# Substitutions in a nanobody against a bacterial peptidase

The target is a bacterial peptidase, possibly a single domain of it.

Target sequence: MKIGDIVSRKKYHQDIIFEVIDIQENICYLRGIEYRLIADSEIDDLELVQEKRVIEDVHLPQEKCLKGSVLHLDGDPSYLKMCMKKYQEYGIRAYGYYFKEEEFASKITNLLKKHNPHLLVITGHDALKKNGHKRNSQDYLHSLDFVEAIKKAREYQPDKDALVIFAGACQSYYELLVASGANFASSPSRKNIHALDPVIITTQIASTNIKEYVDLEKVIEKTSFKQLGVGGIDTRGVARNLYPR

Starting nanobody, numbered sequentially: QVQLQESGGGLVQAGGSLRLSCAASGRLDDLGGVGWFRQAPGKEREFVAAVNMVDDSTYYADSVKGRFTISRDNAKNTVFLQMNSLKPEDTAVYYCAGSRNFQISLRPEDYDYWGKGTQVTVSS

In silico complex, binder last:
Amino acid sequence: MKIGDIVSRKKYHQDIIFEVIDIQENICYLRGIEYRLIADSEIDDLELVQEKRVIEDVHLPQEKCLKGSVLHLDGDPSYLKMCMKKYQEYGIRAYGYYFKEEEFASKITNLLKKHNPHLLVITGHDALKKNGHKRNSQDYLHSLDFVEAIKKAREYQPDKDALVIFAGACQSYYELLVASGANFASSPSRKNIHALDPVIITTQIASTNIKEYVDLEKVIEKTSFKQLGVGGIDTRGVARNLYPR
Amino acid sequence: QVQLQESGGGLVQAGGSLRLSCAASGRLDDLGGVGWFRQAPGKEREFVAAVNMVDDSTYYADSVKGRFTISRDNAKNTVFLQMNSLKPEDTAVYYCAGSRNFQISLRPEDYDYWGKGTQVTVSS
């Protein structure tokens, strides 16, 4: 077992594929390949994985329109790369930045001014700490970092139609993120989310015309844990039709 | 915090070649873009070349297209600038730069990490 090995955990029935990022004696530290989860495991509980699971792409209608742009802040550069590739495949203009989650609040206002995006993604890693209480904000690894970034973003643009915000990661404090100003957030039932779940949400909003509300149930249905992993409020699209057609 | 260090500069005759290296203390693969800039005496720092770390696409200033090649070696955590057919106009301090911005940029102000530079001198 070495750093960089692709593994799954036997205790959890090989549910998630990880990369080994550090080894300290008998404990491996793991980062989810597809899910935004950081974990640890004893070496004896790990199994090498030779084949990765494939999640099928979301297929979006192609229209002659000016799609919304995305500013994406991510606490994990590997997930950020995955997301940026998907924005390219979907034809969405996206501006991606890697910062540690605790840095987001200090960076976000300047980036919003620089890019003037229609959509903002605030994501990375999070988790409810072992023996933590889901109503205690201090029991989350990064939910409060996301809250502070949302608050800064809403000081800049309080209008939820002018700036659409997705916030959160695995097991994040959903209710607090929404209360702080997010239109969409993870995780109503404290589920893990896929690295691409924020992209699934934001690309559909970016491609929906400004005259329409997004069909939230259909958009959320396309995410990894559906309404258990992602929730939100009624949200308008941000795309504009290009004329003549 | 990423620290960048250039090497491979020096004196070369016109028409010659040099290969610059940019090594990093942190993972270059965690950056969105890595680029080369240069500054001749009395001039502004100007874009030379960049690689998009997301899709490996490469970008070049018009003045160097066809002569310079940017490449990377993730195993060595290094980005290279192969400079061929050098001209006296290529004389400058060359800087390696890295960005947390995962969209490529040709502007120096969009780069967060800078090396100290390496001198390239092309004699007539």

All structures and binding effects here are computed predictions, not experimental findings.

## 1. L31I

The model says L31I greatly weakens the interface. L31, in the binder's CDR1, has no steady target contact, yet the mutant cannot be placed confidently. Contacts do not explain this; isoleucine's branch near the backbone may disturb the loop.

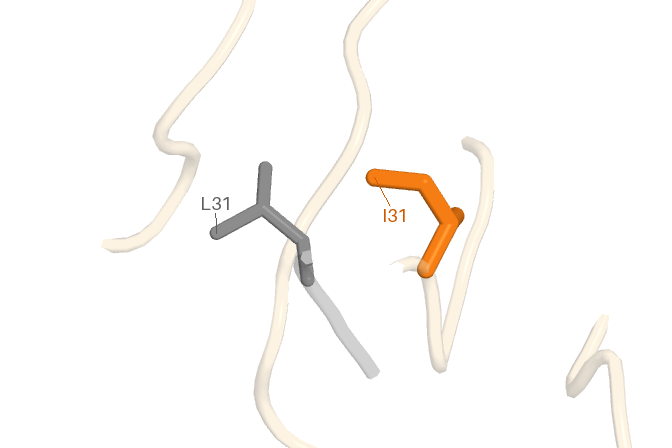
L31I, with no target residue near enough to draw; close-ups show old side chains in gray, new ones in orange and target residues in blue. Only one of the repeated predictions is pictured each time, with dashes for its possible hydrogen bonds; the discussion ignores those that don't recur across predictions.

## 2. R100S and F102Q

As a result of R100S and F102Q, much predicted affinity is lost, and no reliable pose emerges. In the starting CDR3, R100 pairs backbones with target Y98, touches F99 and forms a salt bridge with E103. Binder F102 pairs backbones with target G96 and rests against L80, K81 and M84. Polar glutamine probably suits that largely nonpolar surface poorly, though neither substitution is isolated.

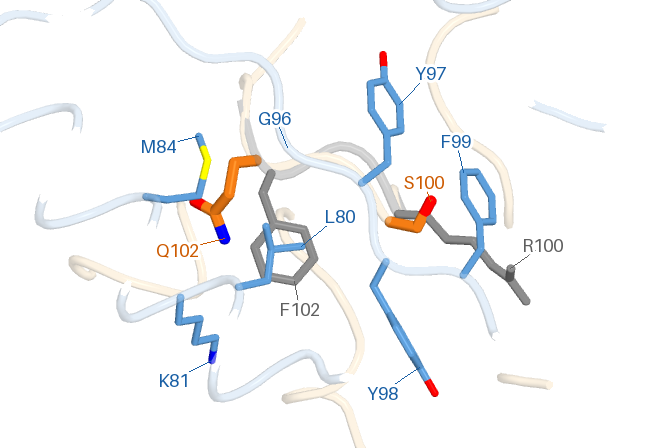
R100S and F102Q overlaid on the earlier pose, near target L80, K81, M84, G96 and Y98.

## 3. D55G and F102D

The D55G/F102D mutant looks like a large step backward in the model, with its placement uncertain. Binder D55, in CDR2, only grazes target Q88, so suspicion falls on replacing the well-packed F102 ring with a short, charged group.

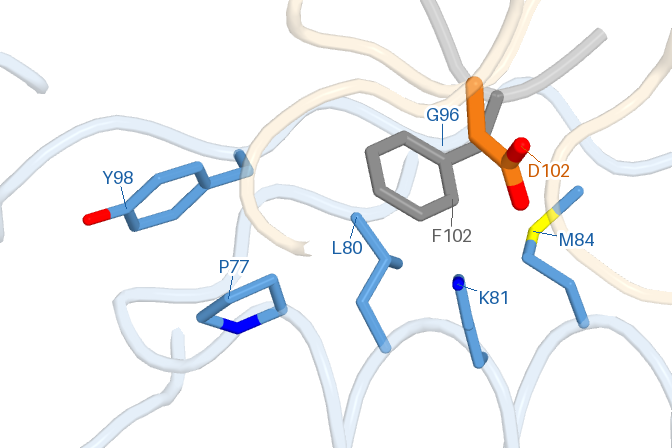
F102D overlaid on the earlier pose, near target P77, L80, K81, M84 and G96.

## 4. R100N and R107P

R100N with R107P seems to help predicted binding greatly, and this mutant becomes the running best. Binder N100 gives up the salt bridge but keeps the backbone pairing with target Y98, packs against that residue and adds a hydrogen bond to its backbone. P107, also in CDR3, makes no steady contact but removes a positive charge near target K114, plausibly easing repulsion. Either substitution could be responsible.

Nearby, binder N101 gains a hydrogen bond to the target's G96 backbone. Binder I104 settles against target M84 and Q88, while V54 and F102 leave M84.

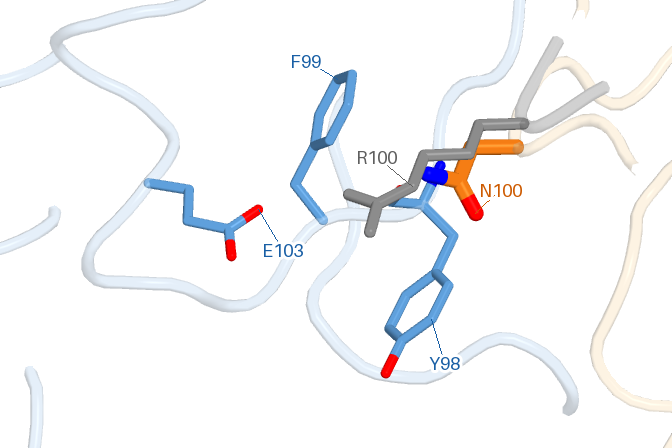
R100N beside target Y98, F99 and E103.

## 5. N101Y

Per the model, N101Y probably enhances recognition of the target, and it joins the running best. Binder N101 touched target Y97 and hydrogen-bonded to G96. Tyrosine trades that bond for packing across Y95, Y97 and H115, suggesting that this aromatic patch rewards a broad ring.

Binder D55 also gains a hydrogen bond to target Q88, and V54 returns to M84. Binder I104 loses its packing, and E109 its salt bridge with target K114.

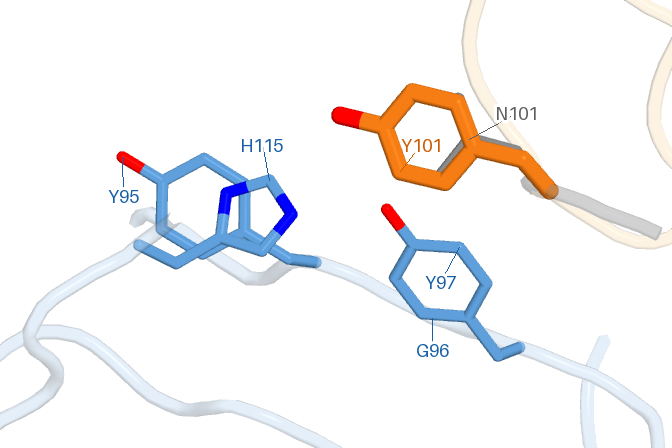
N101Y beside target Y95, G96, Y97 and H115.

## 6. N100Y

For N100Y, the predicted binding verdict is strongly unfavorable, and the model finds no convincing arrangement. Binder N100 lies against target Y98, backbone to backbone. A rigid ring may crowd this pairing, which both asparagine and flexible arginine allow.

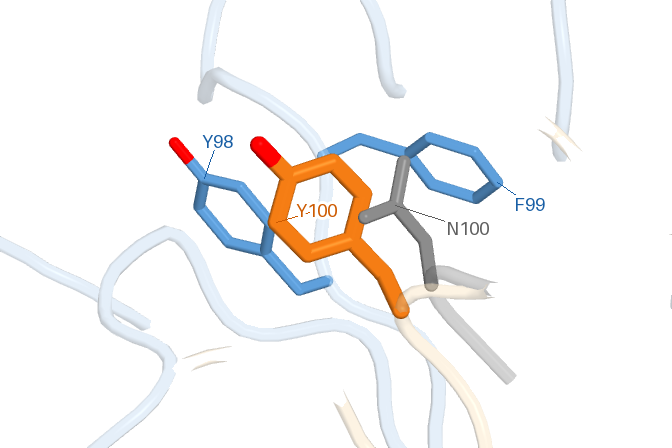
N100Y overlaid on the earlier pose, near target Y98 and F99.

## 7. D55T and D110Y

The model says D55T with D110Y severely weakens the interface, leaving the pose unresolved. Binder D55 hydrogen-bonds to target Q88, and D110, in CDR3, forms a salt bridge with target K114. Threonine may not reproduce the first contact, and tyrosine lacks the charge for the second. Their shares of the loss are unknown.

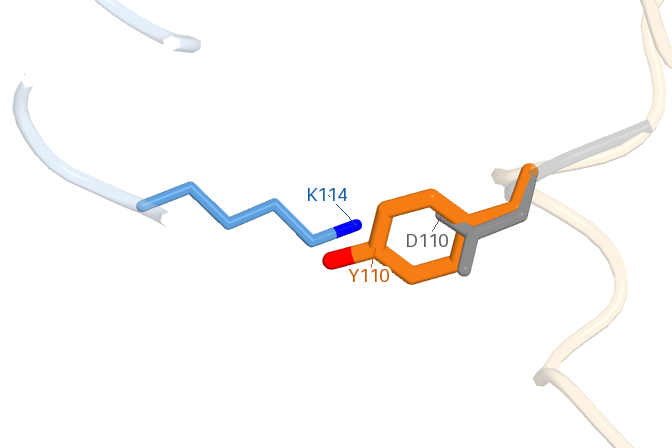
D110Y overlaid on the earlier pose, near target K114.

## 8. Q103G, I104V and L106Y

With Q103G, I104V and L106Y, predicted affinity is gained, and all three enter the running best. Binder G103 loses glutamine's hydrogen bond to the target's A94 backbone, and Y101 loses contact with target H115. Binder positions 104 and 106 make no steady contact before or after. The contacts do not account for the gain; CDR3 may simply adopt its bound shape more easily.

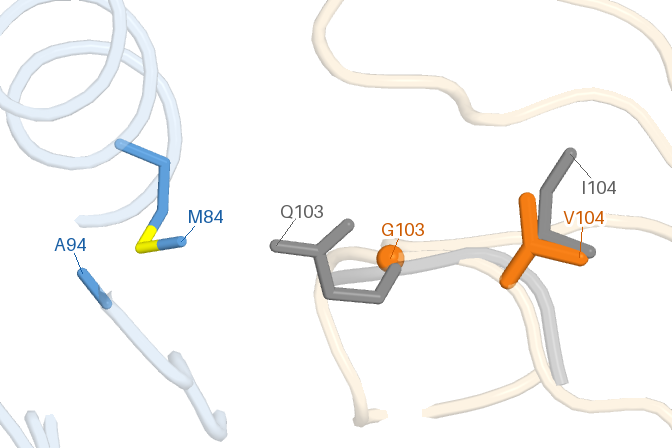
Q103G and I104V near target M84 and A94.

## 9. D29L and Y101L

The D29L/Y101L mutant looks like a major step backward in predicted binding. In CDR1, L29 keeps the backbone hydrogen bond to target K81 but cannot form aspartate's salt bridge. Binder L101 still touches target Y95 and Y97, though without a ring, and binder D55 loses its bond to Q88. New packing on target Y98 and F99 does not compensate. The lost charge, the lost ring or both may matter.

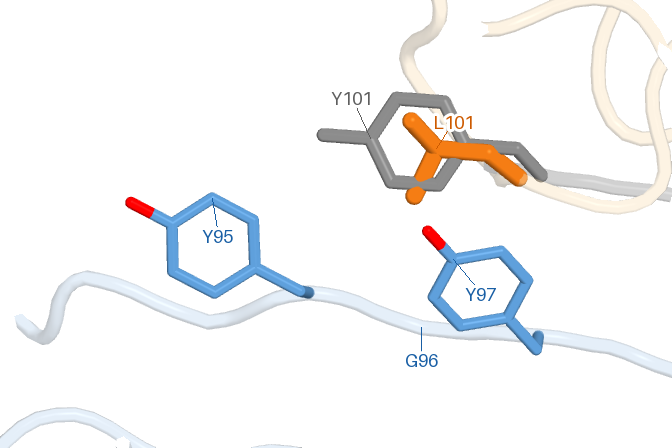
Y101L beside target Y95, G96 and Y97.

## 10. F102L

F102L seems to hurt predicted binding badly, and the mutant has no dependable pose. In the running best, F102 fits against target P77, L80 and K81 while pairing backbones with G96. Leucine is also hydrophobic, so the site appears to need phenylalanine's size and flat shape as well.

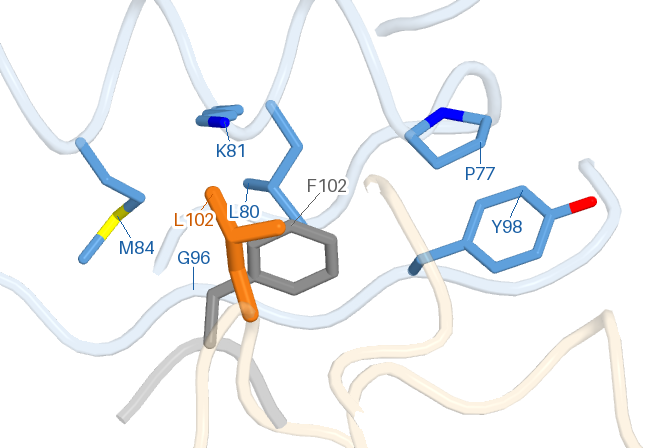
F102L near target P77, L80, K81, M84, G96 and Y98.

## 11. Y101V

Per the model, Y101V probably impairs recognition severely. Binder V101 keeps contact with target Y97 but loses Y95, and M53, in CDR2, loses its backbone hydrogen bond to target K81. Valine seems too short to span both tyrosines.

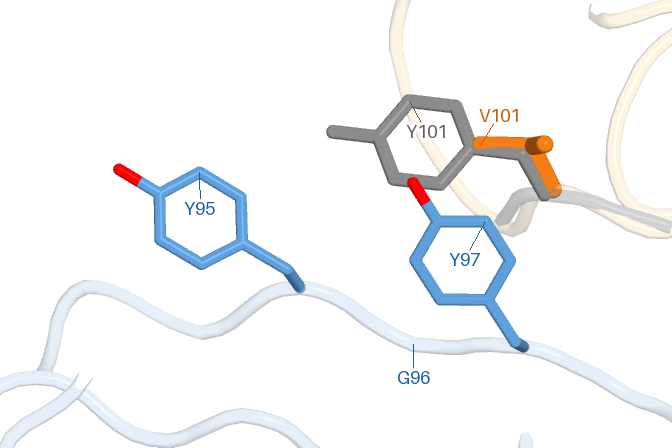
Y101V beside target Y95, G96 and Y97.

## 12. V54R and Y101F

Looking at V54R with Y101F, the computed verdict is very unfavorable, with no trustworthy placement. Binder V54, in CDR2, nestles against target M84 and K85, where arginine would bring bulk and a positive charge beside a lysine. Binder F101 retains the ring but lacks the hydroxyl. Because the substitutions come together, the hydroxyl's importance remains open.

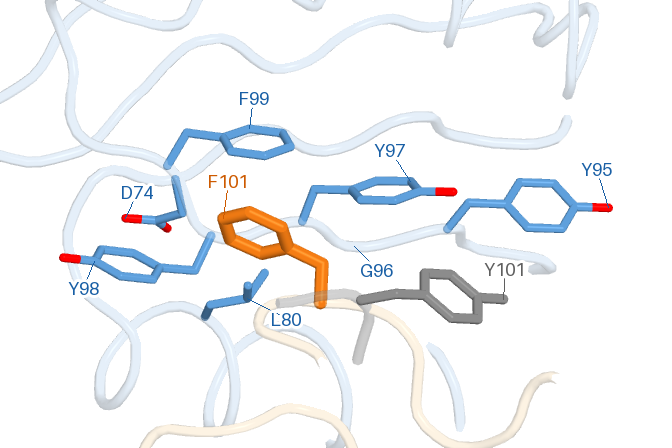
Y101F overlaid on the earlier pose, near target Y95, G96 and Y97.

## 13. R27P, N100L and F102Y

The model says R27P, N100L and F102Y together greatly weaken the interface, and it cannot settle on a pose. Binder R27, in CDR1, lies near the like-charged target R31 but forms a salt bridge with E19, which proline cannot make. Binder L100 lacks asparagine's polar amide, and Y102 adds a hydroxyl at a largely nonpolar site. Any of these could contribute.

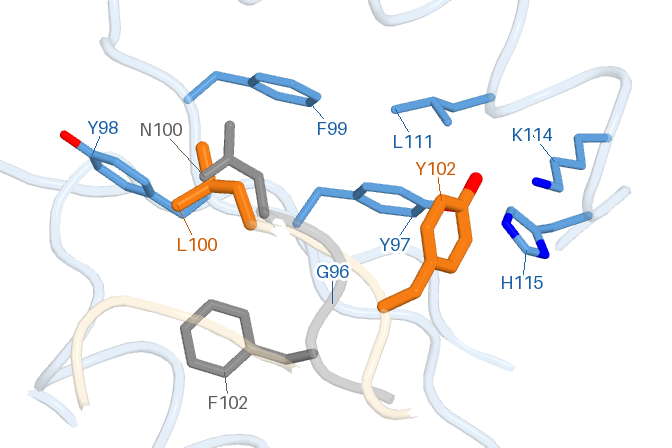
N100L and F102Y overlaid on the earlier pose, near target G96, Y97, Y98 and F99.

## 14. D55N, N100S and Y101R

With D55N, N100S and Y101R, predicted affinity falls sharply and the binding position is uncertain. The binder changes its hydrogen-bond partner for target Q88, shortens the side chain against Y98 and replaces the ring on Y95 and Y97. Losing the ring fits the earlier pattern, but cannot be singled out.

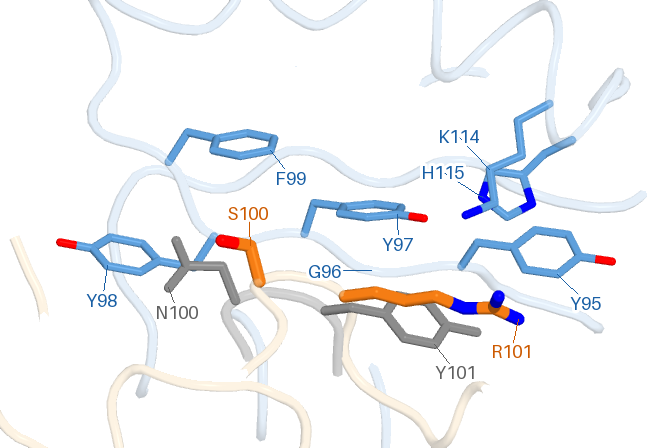
N100S and Y101R near target Y95, Y97, Y98 and F99.

## What this target wants from a binder

The best design is mutant 8, carrying R100N, N101Y, Q103G, I104V, L106Y and R107P. Its interface is modelled confidently, and its predicted binding is far better than the starting nanobody's.

Final sequence: QVQLQESGGGLVQAGGSLRLSCAASGRLDDLGGVGWFRQAPGKEREFVAAVNMVDDSTYYADSVKGRFTISRDNAKNTVFLQMNSLKPEDTAVYYCAGSNYFGVSYPPEDYDYWGKGTQVTVSS

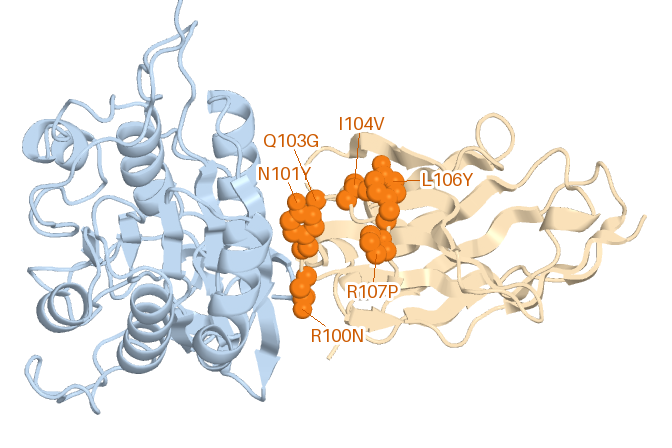
The final complex, with the target in pale blue, the binder in pale orange and substituted side chains as orange spheres.

The predictions favor a CDR3 that pairs its backbone with the target's strand at G96 and Y98. Among the residues tried, they prefer asparagine at binder position 100, tyrosine at 101 to span target Y95 and Y97, and phenylalanine at 102 against the helix bearing P77, L80 and K81.

Around this core, they favor keeping binder D29 and D110 opposite target K81 and K114, R27 near E19, compact V54 against M84 and K85, and D55 near Q88. Those preferences rest on combined substitutions and are less certain, as is the benefit of removing the positive charge at binder position 107.

The predictions argue against tyrosine at binder position 100, small side chains at 101 and giving up F102, even for another hydrophobic residue. Positions without target contacts also deserve care, since changes there accompany both a predicted gain and a large predicted loss.